# Mutations in a minibinder against a bacterial zinc ribbon domain-containing protein

Target, a bacterial zinc ribbon domain-containing protein: MKLENRKQCPYCAEIIDNKAIICKYCQSIIGGGSVEKAGALVRVRVKTYEKIYSGDIFVPQHLDRVSDVINDSRHFIILINAKEESKTTDTPVGFLAINKTIIEWVRLIGT

Starting binder: MKKRRKKLLKVMYKEAKKVKSKKKRKKFLKIAKQMERNLKALEEFAKKHLSEEDYEYFLIGNVLASLRQLMEVIPEDEVQKIARKLYKILKEN

Folding the sequences together gives this model.
């Protein structure tokens, strides 16, 4: 791939194909022409009253951080590829919507 | 909701059939089936609890999750071709 046909990922600064829709390094969606349809998945751990879940939360490009999603006016967060964590095993859940009112804390756990 | 989900999955299943390796094709199909389950669950939740704008945000996130999984199965340039097709569908109102 020639240098002049490349661009810098706005999320991780790695050099990627100019036509890339998804960054192969940080796996954010860079989007062609619509800023509101661009963003990244961030892995989080969420504590509710009785259970701990982990999963990916989508952070749109116009928001900088997971905290911006948590503090916005939406009543729910949605975790993708979610699992319920326990001391011994994790149980896959897949799609999980959590009402923000039952959330005790949220932590970033990285990629 | 249902119309766009079907278009997205049609792309996924059509592209899966192009994968020559039986092992990789099975992995691709597993990803497509999981995507289908997740999008159906999102639609059912969205009917009761989400605005159209919020549904759009969560739909994009689900598509991105599937594309990330495909990066592990097929070459990146093929994933980008699929991503462009899916993103075109996502840009349709």
């Amino acid at each position: 791939m020639k240098l002049e046909n490349r661009k810098q990922c706005p999320y991780c600064a790695e050099i990627i194909d100019n036509k890339a829709i998804i960054c192969k390094y940080c796996q954010s969606i860079i989007g062609g022409g619509s800023v509101e349809k661009a963003g990244a998945l961030v892995r989080v751990r969420v504590k509710t009253y009785e259970k701990i879940y982990s999963g990916d939360i989508f952070v749109p490009q116009h928001l900088d951080r997971v905290s911006d999603v948590i503090n916005d006016s939406r009543h729910f967060i949605i975790l993708i590829n979610a699992k319920e964590e326990s001391k011994t095993t994790d149980t896959p859940v897949g799609f999980l919507a959590i009402n923000k009112t039952i959330i005790e804390w949220v932590r970033l756990i990285g990629t | 909701m249902k119309k766009r989900r079907k278009k997205l999955l049609k792309v996924m299943y059509k592209e899966a059939k192009k994968v020559k390796s039986k092992k990789k094709r099975k992995k691709f199909l597993k990803i497509a089936k999981q995507m289908e389950r997740n999008l159906k669950a999102l639609e059912e939740f969205a009917k009761k609890h989400l605005s159209e704008e919020d549904y759009e945000y969560f739909l994009i996130g689900n598509v991105l999750a599937s594309l990330r999984q495909l990066m592990e199965v097929i070459p990146e340039d093929e994933v980008q071709k699929i991503a462009r097709k899916l993103y075109k569908i996502l840009k349709e109102n």

All structures and effects on binding are computed predictions, not measurements.

## Phe45Ile, Asn62Leu, Arg68Tyr, Tyr87Phe

In the starting binder, the first template, Phe45 (helix 2) rests on target Phe76, Ile78, Phe95 and Ala97. On helix 3, Asn62 touches target Ile80, and Arg68 hydrogen-bonds to target Gln27. Tyr87 (helix 4) lies against target Ile21, Ile29, Gly31, Gly32 and Lys37 and hydrogen-bonds to the Ser34 backbone.

Modeling suggests that these mutations greatly loosen binding. No reliable pose emerges, so the cause is uncertain, though losing the Phe45 ring or Tyr87 hydroxyl could contribute.

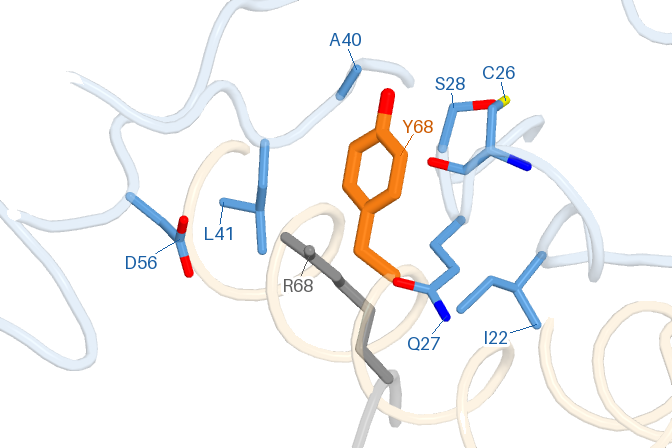
Arg68Tyr overlaid on the template's pose, with the old side chain gray, the new one orange and target residues, including Gln27 and Leu41, blue. Throughout, dashed lines are the polar contacts of just the one model drawn; some don't hold up in repeat predictions, and the text doesn't count them.

## Leu64Lys, Arg68Glu

Binder Leu64 (helix 3) sits among target Ile22, Ile29, Ala40, Leu41 and Phe58, while binder Arg68 meets target Gln27 and Leu41.

The pair is predicted to be strongly destabilizing for binding. The mutant cannot be placed confidently, plausibly because burying lysine's charge among hydrophobic residues is costly.

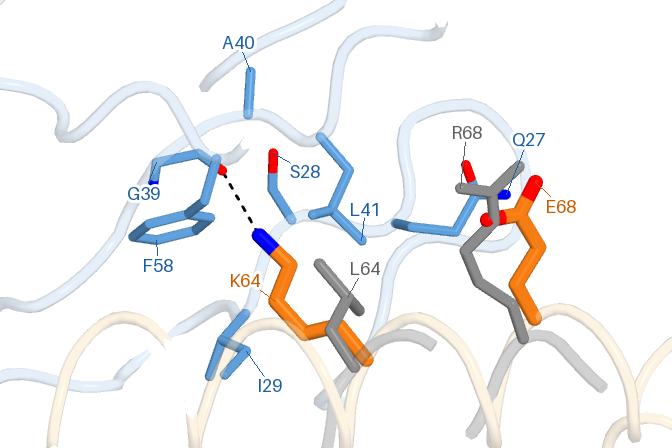
Leu64Lys and Arg68Glu near target Gln27, Ile29, Leu41 and Phe58.

## Gln69Ser, Glu76Thr, Gln80Met, Ala83Leu

Gln69 (helix 3) grazes target Asn81. On helix 4, Glu76 touches target Lys24, Gln80 hydrogen-bonds to the backbone of target Ile21 and Ile22, and Ala83 abuts target Ile21.

This set is a large predicted loss for binding, and its pose is unresolved. Methionine cannot replace glutamine's hydrogen bonds, and leucine may crowd the target loop.

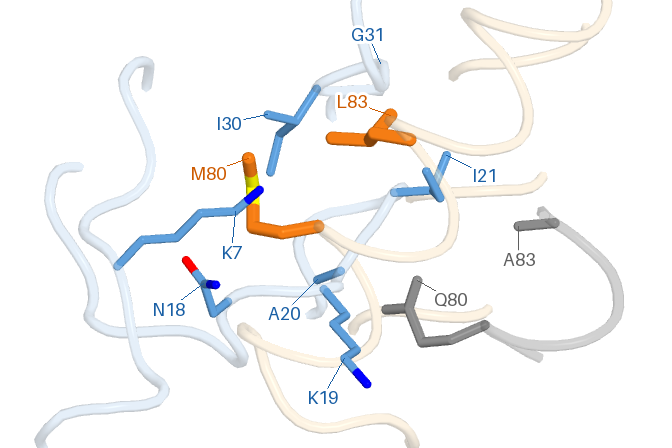
Gln80Met and Ala83Leu overlaid on the template's pose, near target Lys19, Ala20 and Ile21.

## Lys2Ser, Lys91Glu

Lys2 (helix 1) has no lasting target contact; Lys91 (helix 4) hydrogen-bonds to the backbone of target Gly32.

The mutant outperforms the template in predicted binding and replaces it. Glu91 trades the hydrogen bond for contact with target Lys37, and binder Leu67 takes over from Leu64 against target Ile22. An acid probably suits the positive Lys37 better, although no salt bridge appears and neither mutation is tested alone.

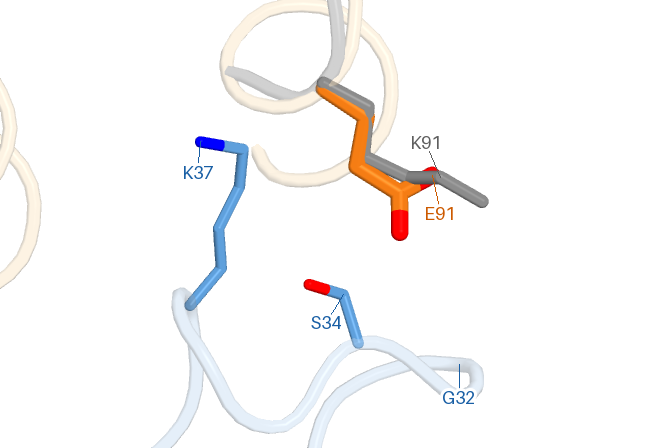
Lys91Glu beside target Gly32, Ser34 and Lys37.

## Ala41Tyr, Leu64Met

Ala41 (helix 2) touches target Phe95, and Leu64 nestles against target Ile29, Ala40, Leu41 and Phe58.

In silico, the pair looks like a downgrade. Tyr41 still meets target Phe95 and Met64 adds target Gly39, but binder Gln80 and Tyr87 lose packing against target Ile22 and Ile21, respectively. The longer side chains may unsettle helix 4.

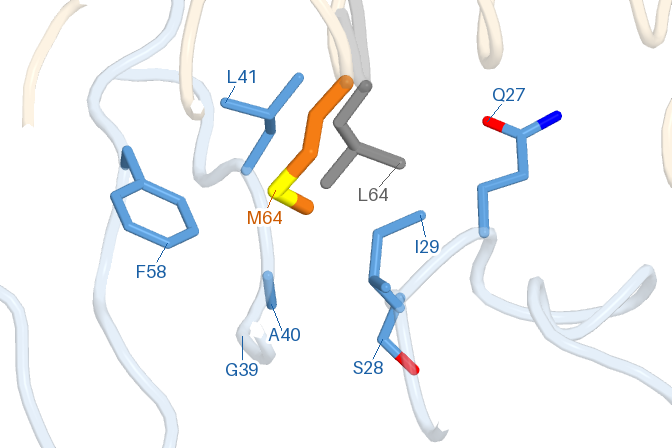
Leu64Met among target Ile29, Gly39, Leu41 and Phe58.

## Tyr57Gln, Glu76Gln

Tyr57 (helix 3) contacts target Phe58, Pro60 and Arg74 and hydrogen-bonds to the Phe58 backbone. Binder Glu76 lies against target Lys24.

Predicted binding holds about steady, and the template stays. Gln57 retains target Phe58 and Pro60, Gln76 only brushes target Lys24, and binder Asn38 gains a hydrogen bond to the target Phe95 backbone. The tyrosine ring appears dispensable.

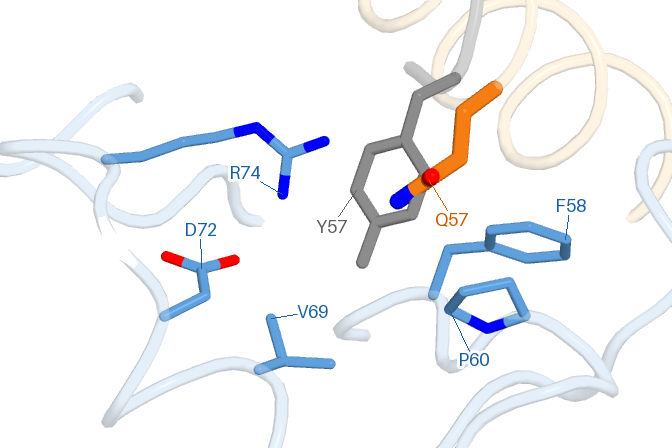
Tyr57Gln near target Phe58, Pro60 and Arg74.

## Lys14Glu, Tyr57Asp, Asn62Val, Val79Ile

Tyr57 leans on target Phe58, Pro60 and Arg74, and Asn62 on target Ile80. Lys14 (helix 1) and Val79 (helix 4) make no consistent contact.

The modeled complex suggests tighter binding, and this mutant becomes the template. Asp57 forms a salt bridge with target Arg74, Val62 keeps target Ile80, and Ile79 skims target Ile22. Binder Met71 also gains target Ile22 and Gln27. Charge pairing and a better hydrophobic match may both help, but their shares cannot be separated.

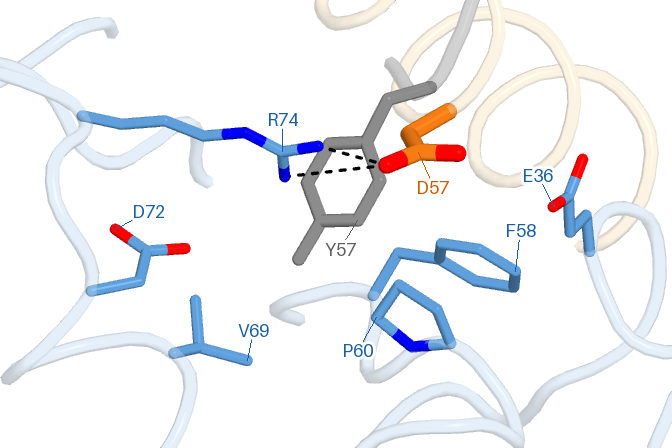
Tyr57Asp near target Phe58, Pro60 and Arg74.

## Lys33Glu, Phe58Ala

Lys33 (helix 2) has no stable target partner; binder Phe58 (helix 3) presses against target Ile78.

The pair is computed to be stabilizing for binding and is carried forward. Ala58 still reaches target Ile78, while binder Asp57 loses its packing against target Arg74 but keeps the salt bridge. These contacts do not explain the gain.

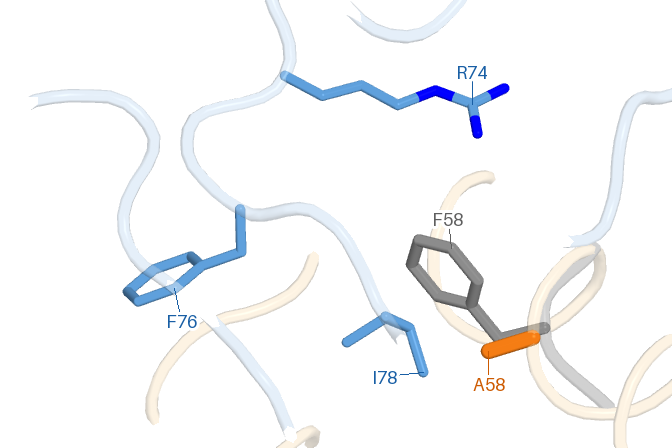
Binder Phe58Ala beside target Arg74, Phe76 and Ile78.

## Phe45Trp, Gln69Leu

Phe45 spans target Phe76, Ile78, Phe95 and Ala97, while Gln69 just reaches target Asn81.

These mutations are a large predicted loss for binding. Trp45 holds only target Phe76 and Ala97, Leu69 remains marginal, and binder Tyr87 loses target Ile21. The larger indole probably fits this patch poorly.

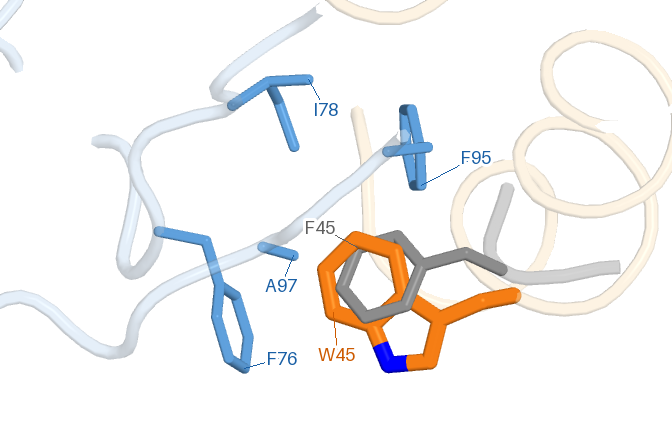
Phe45Trp with target Phe76, Ile78, Phe95 and Ala97.

## Leu42Gln, Arg84Glu

Leu42 (helix 2) contacts target Phe95. Arg84 (helix 4) lies along target Ile21 and hydrogen-bonds to the Lys19 backbone.

The mutant is predicted to underperform the template by a wide margin, and no dependable pose results. Glutamine brings polarity to an aromatic contact, and glutamate cannot donate arginine's hydrogen bond; either could be responsible.

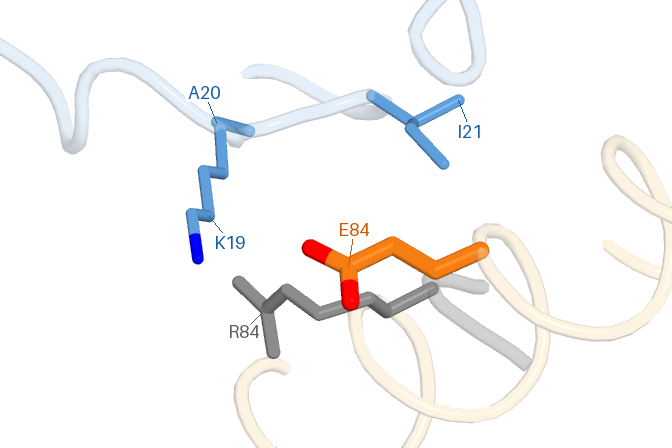
Arg84Glu beside target Lys19, Ala20 and Ile21.

## Asp57Met, Ala58Thr, Ile79Phe, Ala83Leu

Asp57 pairs with target Arg74, Ala58 touches target Ile78, Ile79 grazes target Ile22, and Ala83 meets target Ile21.

Computationally, this looks like a severe downgrade. Met57 exchanges the salt bridge for target Phe58 and Pro60, Thr58 keeps its partner, and Phe79 and Leu83 both press on target Ile22. Binder Arg68 gains a salt bridge to target Asp56, but Tyr87 loses target Lys37. The lost Arg74 pairing or crowding along helix 4 may outweigh the additions.

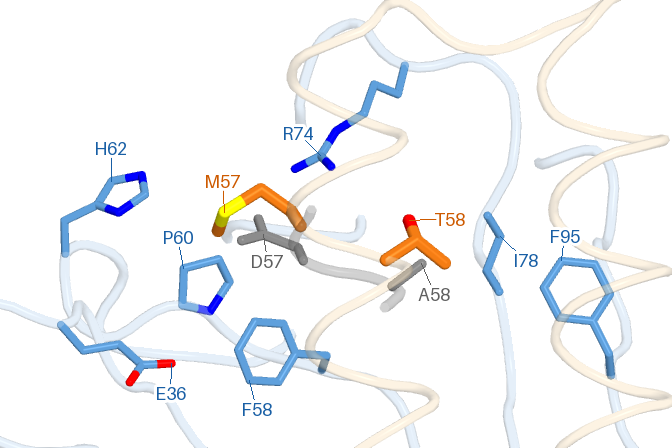
Asp57Met and Ala58Thr near target Phe58, Pro60, Arg74 and Ile78.

## Phe45Ile, Leu64Ile

Phe45 covers the patch around target Phe76 and Phe95. In this template, Leu64 contacts target Ile22, Ile29, Ala40, Leu41 and Phe58.

Predicted binding worsens sharply. Ile45 loses target Phe76 and Ile78, and Ile64 loses target Ile22 and Ala40. New contacts, including a salt bridge from binder Glu53 to target Arg74, do not compensate. Shape seems to matter as well as hydrophobicity, since isoleucine, branched near the backbone, covers less of each site.

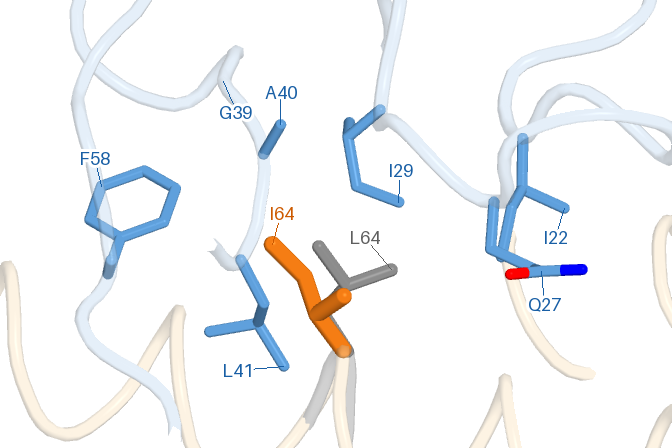
Leu64Ile among target Ile22, Ile29, Ala40, Leu41 and Phe58.

## Phe45Leu, Gly61Asp, Leu67Ile, Tyr87Leu

Phe45 occupies the target's aromatic patch, and Tyr87 bridges target Ile21, Ile29 and the Gly31–Lys37 stretch. On helix 3, Gly61 lightly contacts target Leu41, Phe58 and Ile80, and Leu67 brushes target Ile22.

The modeled complex suggests much looser binding. Leu45 keeps only target Phe95, and Leu87 only target Ile29. Asp61 forms a salt bridge with target Lys37 as binder Glu56 loses its own, and Ile67 settles against target Ile22. Removing both aromatic rings is the likeliest cause.

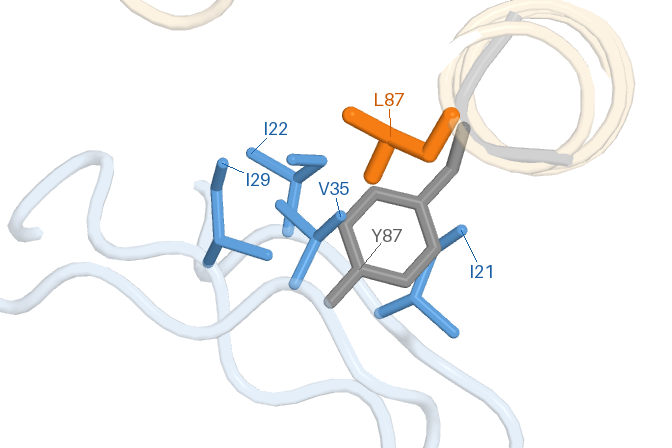
Tyr87Leu near target Ile21, Ile22, Ile29 and Val35, with the template overlaid on the mutant's pose.

## Ala65Pro, Arg84Lys

Ala65 (helix 3) skims target Leu41, Ile80 and Asn81. Binder Arg84 engages target Ile21 and the Lys19 backbone.

The pair is predicted to be destabilizing for binding. Pro65 sits against target Leu41 and Ile80, while Lys84 keeps target Ile21 without the hydrogen bond. Binder Leu64 loses target Ala40, and Arg68 its hydrogen bond to target Gln27, suggesting that proline distorts helix 3.

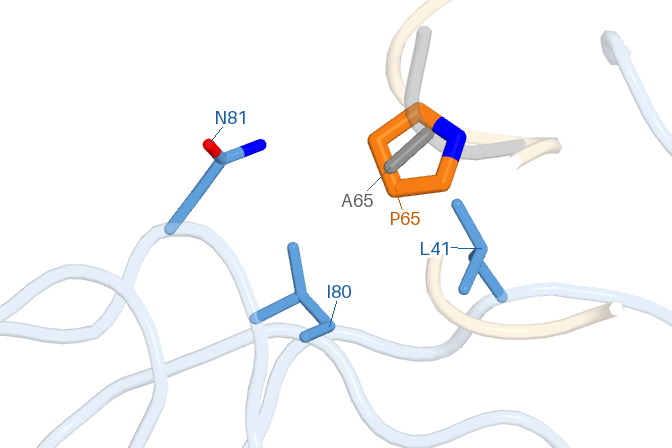
Ala65Pro beside target Leu41, Ile80 and Asn81.

## Ile60Val, Leu64Lys, Gln80Lys, Tyr87Asp

Ile60 (helix 3) touches target Lys37 and Phe58. Binder Leu64 and Tyr87 both contact target Ile29, and Gln80 hydrogen-bonds to the backbone of target Ile21 and Ile22.

This set is a heavy predicted loss for binding, leaving no trustworthy pose. New charges against largely nonpolar surfaces probably shed water without finding compensating partners.

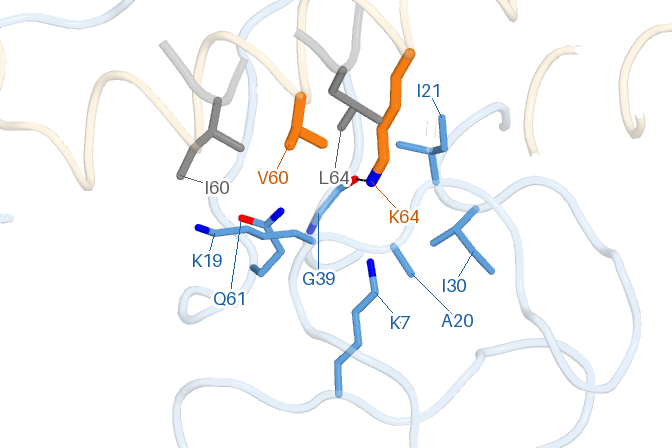
Leu64Lys and Ile60Val, drawn with target Lys19, Ala20, Ile21 and Gly39.

## Phe45Leu, Leu64Glu, Ile79Val, Leu90Phe

Phe45 and Leu64 fill their hydrophobic sites. On helix 4, Ile79 and Leu90 make glancing contact with target Ile22 and Lys37, respectively.

The mutant falls far short of the template in predicted binding, and its placement is uncertain. A buried carboxylate at position 64 and the missing ring at 45 are plausible causes.

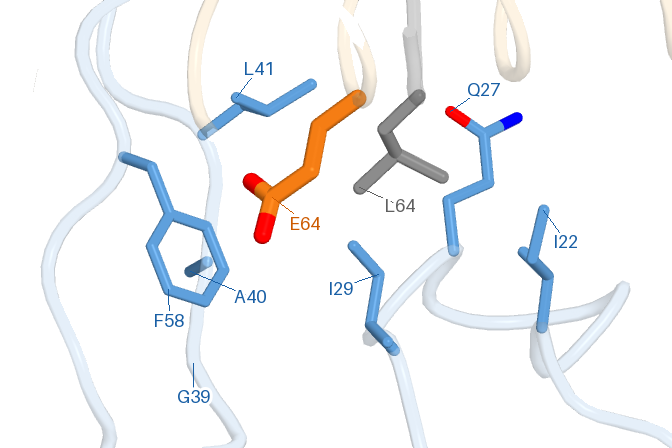
Leu64Glu with target Ile22, Ile29, Leu41 and Phe58.

## Phe45Trp, Gly61Val

Phe45 contacts target Phe76, Ile78, Phe95 and Ala97, while Gly61 lies just within reach of target Leu41, Phe58 and Ile80.

In silico, the pair looks like a major downgrade. Trp45 again loses target Ile78 and Phe95. Val61 meets target Phe58 and Ile80, but binder Val62 loses target Ile80, and Ala41 loses target Phe95. Added bulk may shift neighboring residues off their partners.

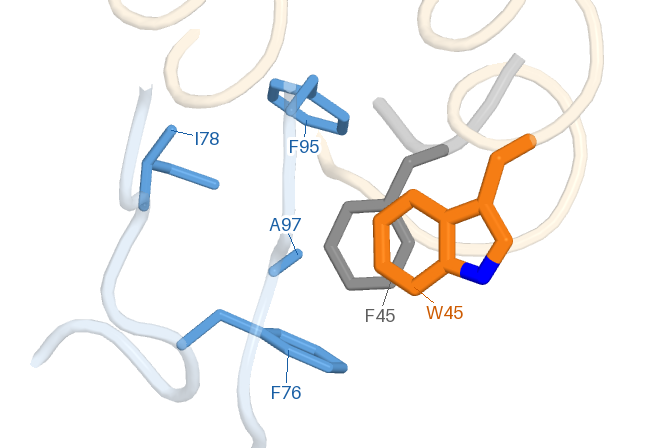
Phe45Trp beside target Phe76, Ile78, Phe95 and Ala97.

## Ala41Leu, Arg68Ser

Ala41 touches target Phe95. Binder Arg68 lies against target Leu41 and hydrogen-bonds to Gln27.

Predicted binding is roughly steady, so the template is retained. Leu41 of the binder contacts target Phe95, which Phe45 gives up. Ser68 loses target Leu41 but keeps the Gln27 hydrogen bond, suggesting that arginine's length and charge are not essential.

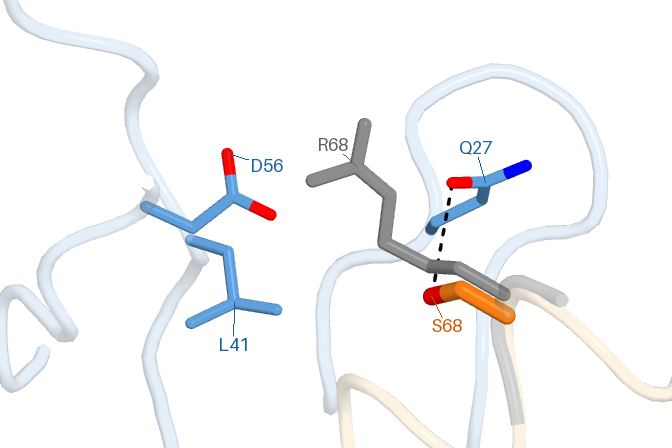
Arg68Ser near target Gln27, Leu41 and Asp56.

## Final design and what the predictions favor

The best design carries Lys2Ser, Lys14Glu, Lys33Glu, Tyr57Asp, Phe58Ala, Asn62Val, Val79Ile and Lys91Glu. It is predicted to bind far better than the starting binder, through a confidently modeled interface.

Final binder: MSKRRKKLLKVMYEEAKKVKSKKKRKKFLKIAEQMERNLKALEEFAKKHLSEEDYEDALIGVVLASLRQLMEVIPEDEIQKIARKLYKILEEN

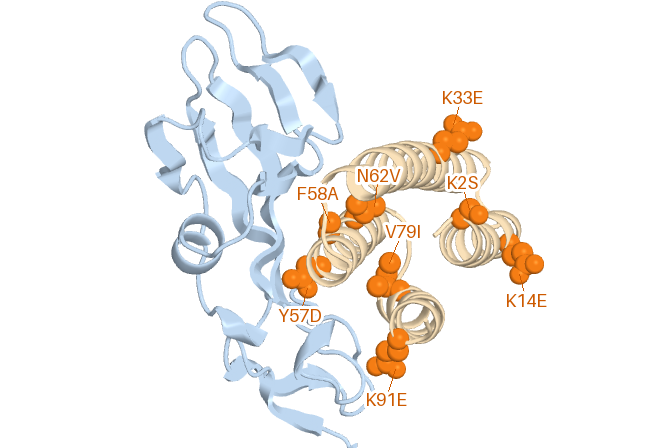
The final complex, with the target pale blue, the binder pale orange and mutated side chains as orange spheres.

Because mutations always come in groups, single-position preferences are inferences. Binder positions 45, 64 and 87 appear to carry the interface, as every mutant altering one fares worse. The predictions favor phenylalanine at 45 across target Phe76, Ile78, Phe95 and Ala97; leucine at 64 among target Ile29, Leu41 and Phe58; and tyrosine at 87, combining broad packing with a hydrogen bond to the target Ser34 backbone.

Around these anchors, they favor hydrophobic Leu42 and Val62, and the hydrogen-bonding Gln80 and Arg84 along the target's Lys19–Ile22 backbone. Acidic side chains suit the surroundings of target Arg74 and Lys37. Every accepted mutant also makes the binder less positive, so overall charge may contribute. Leucine at 41 and serine at 68 are tolerated together.

The predictions disfavor charge at 64, larger or nonaromatic replacements at 45, and loss of tyrosine at 87. Less certainly, they disfavor proline within helix 3 and added bulk at Gly61 or Ala83.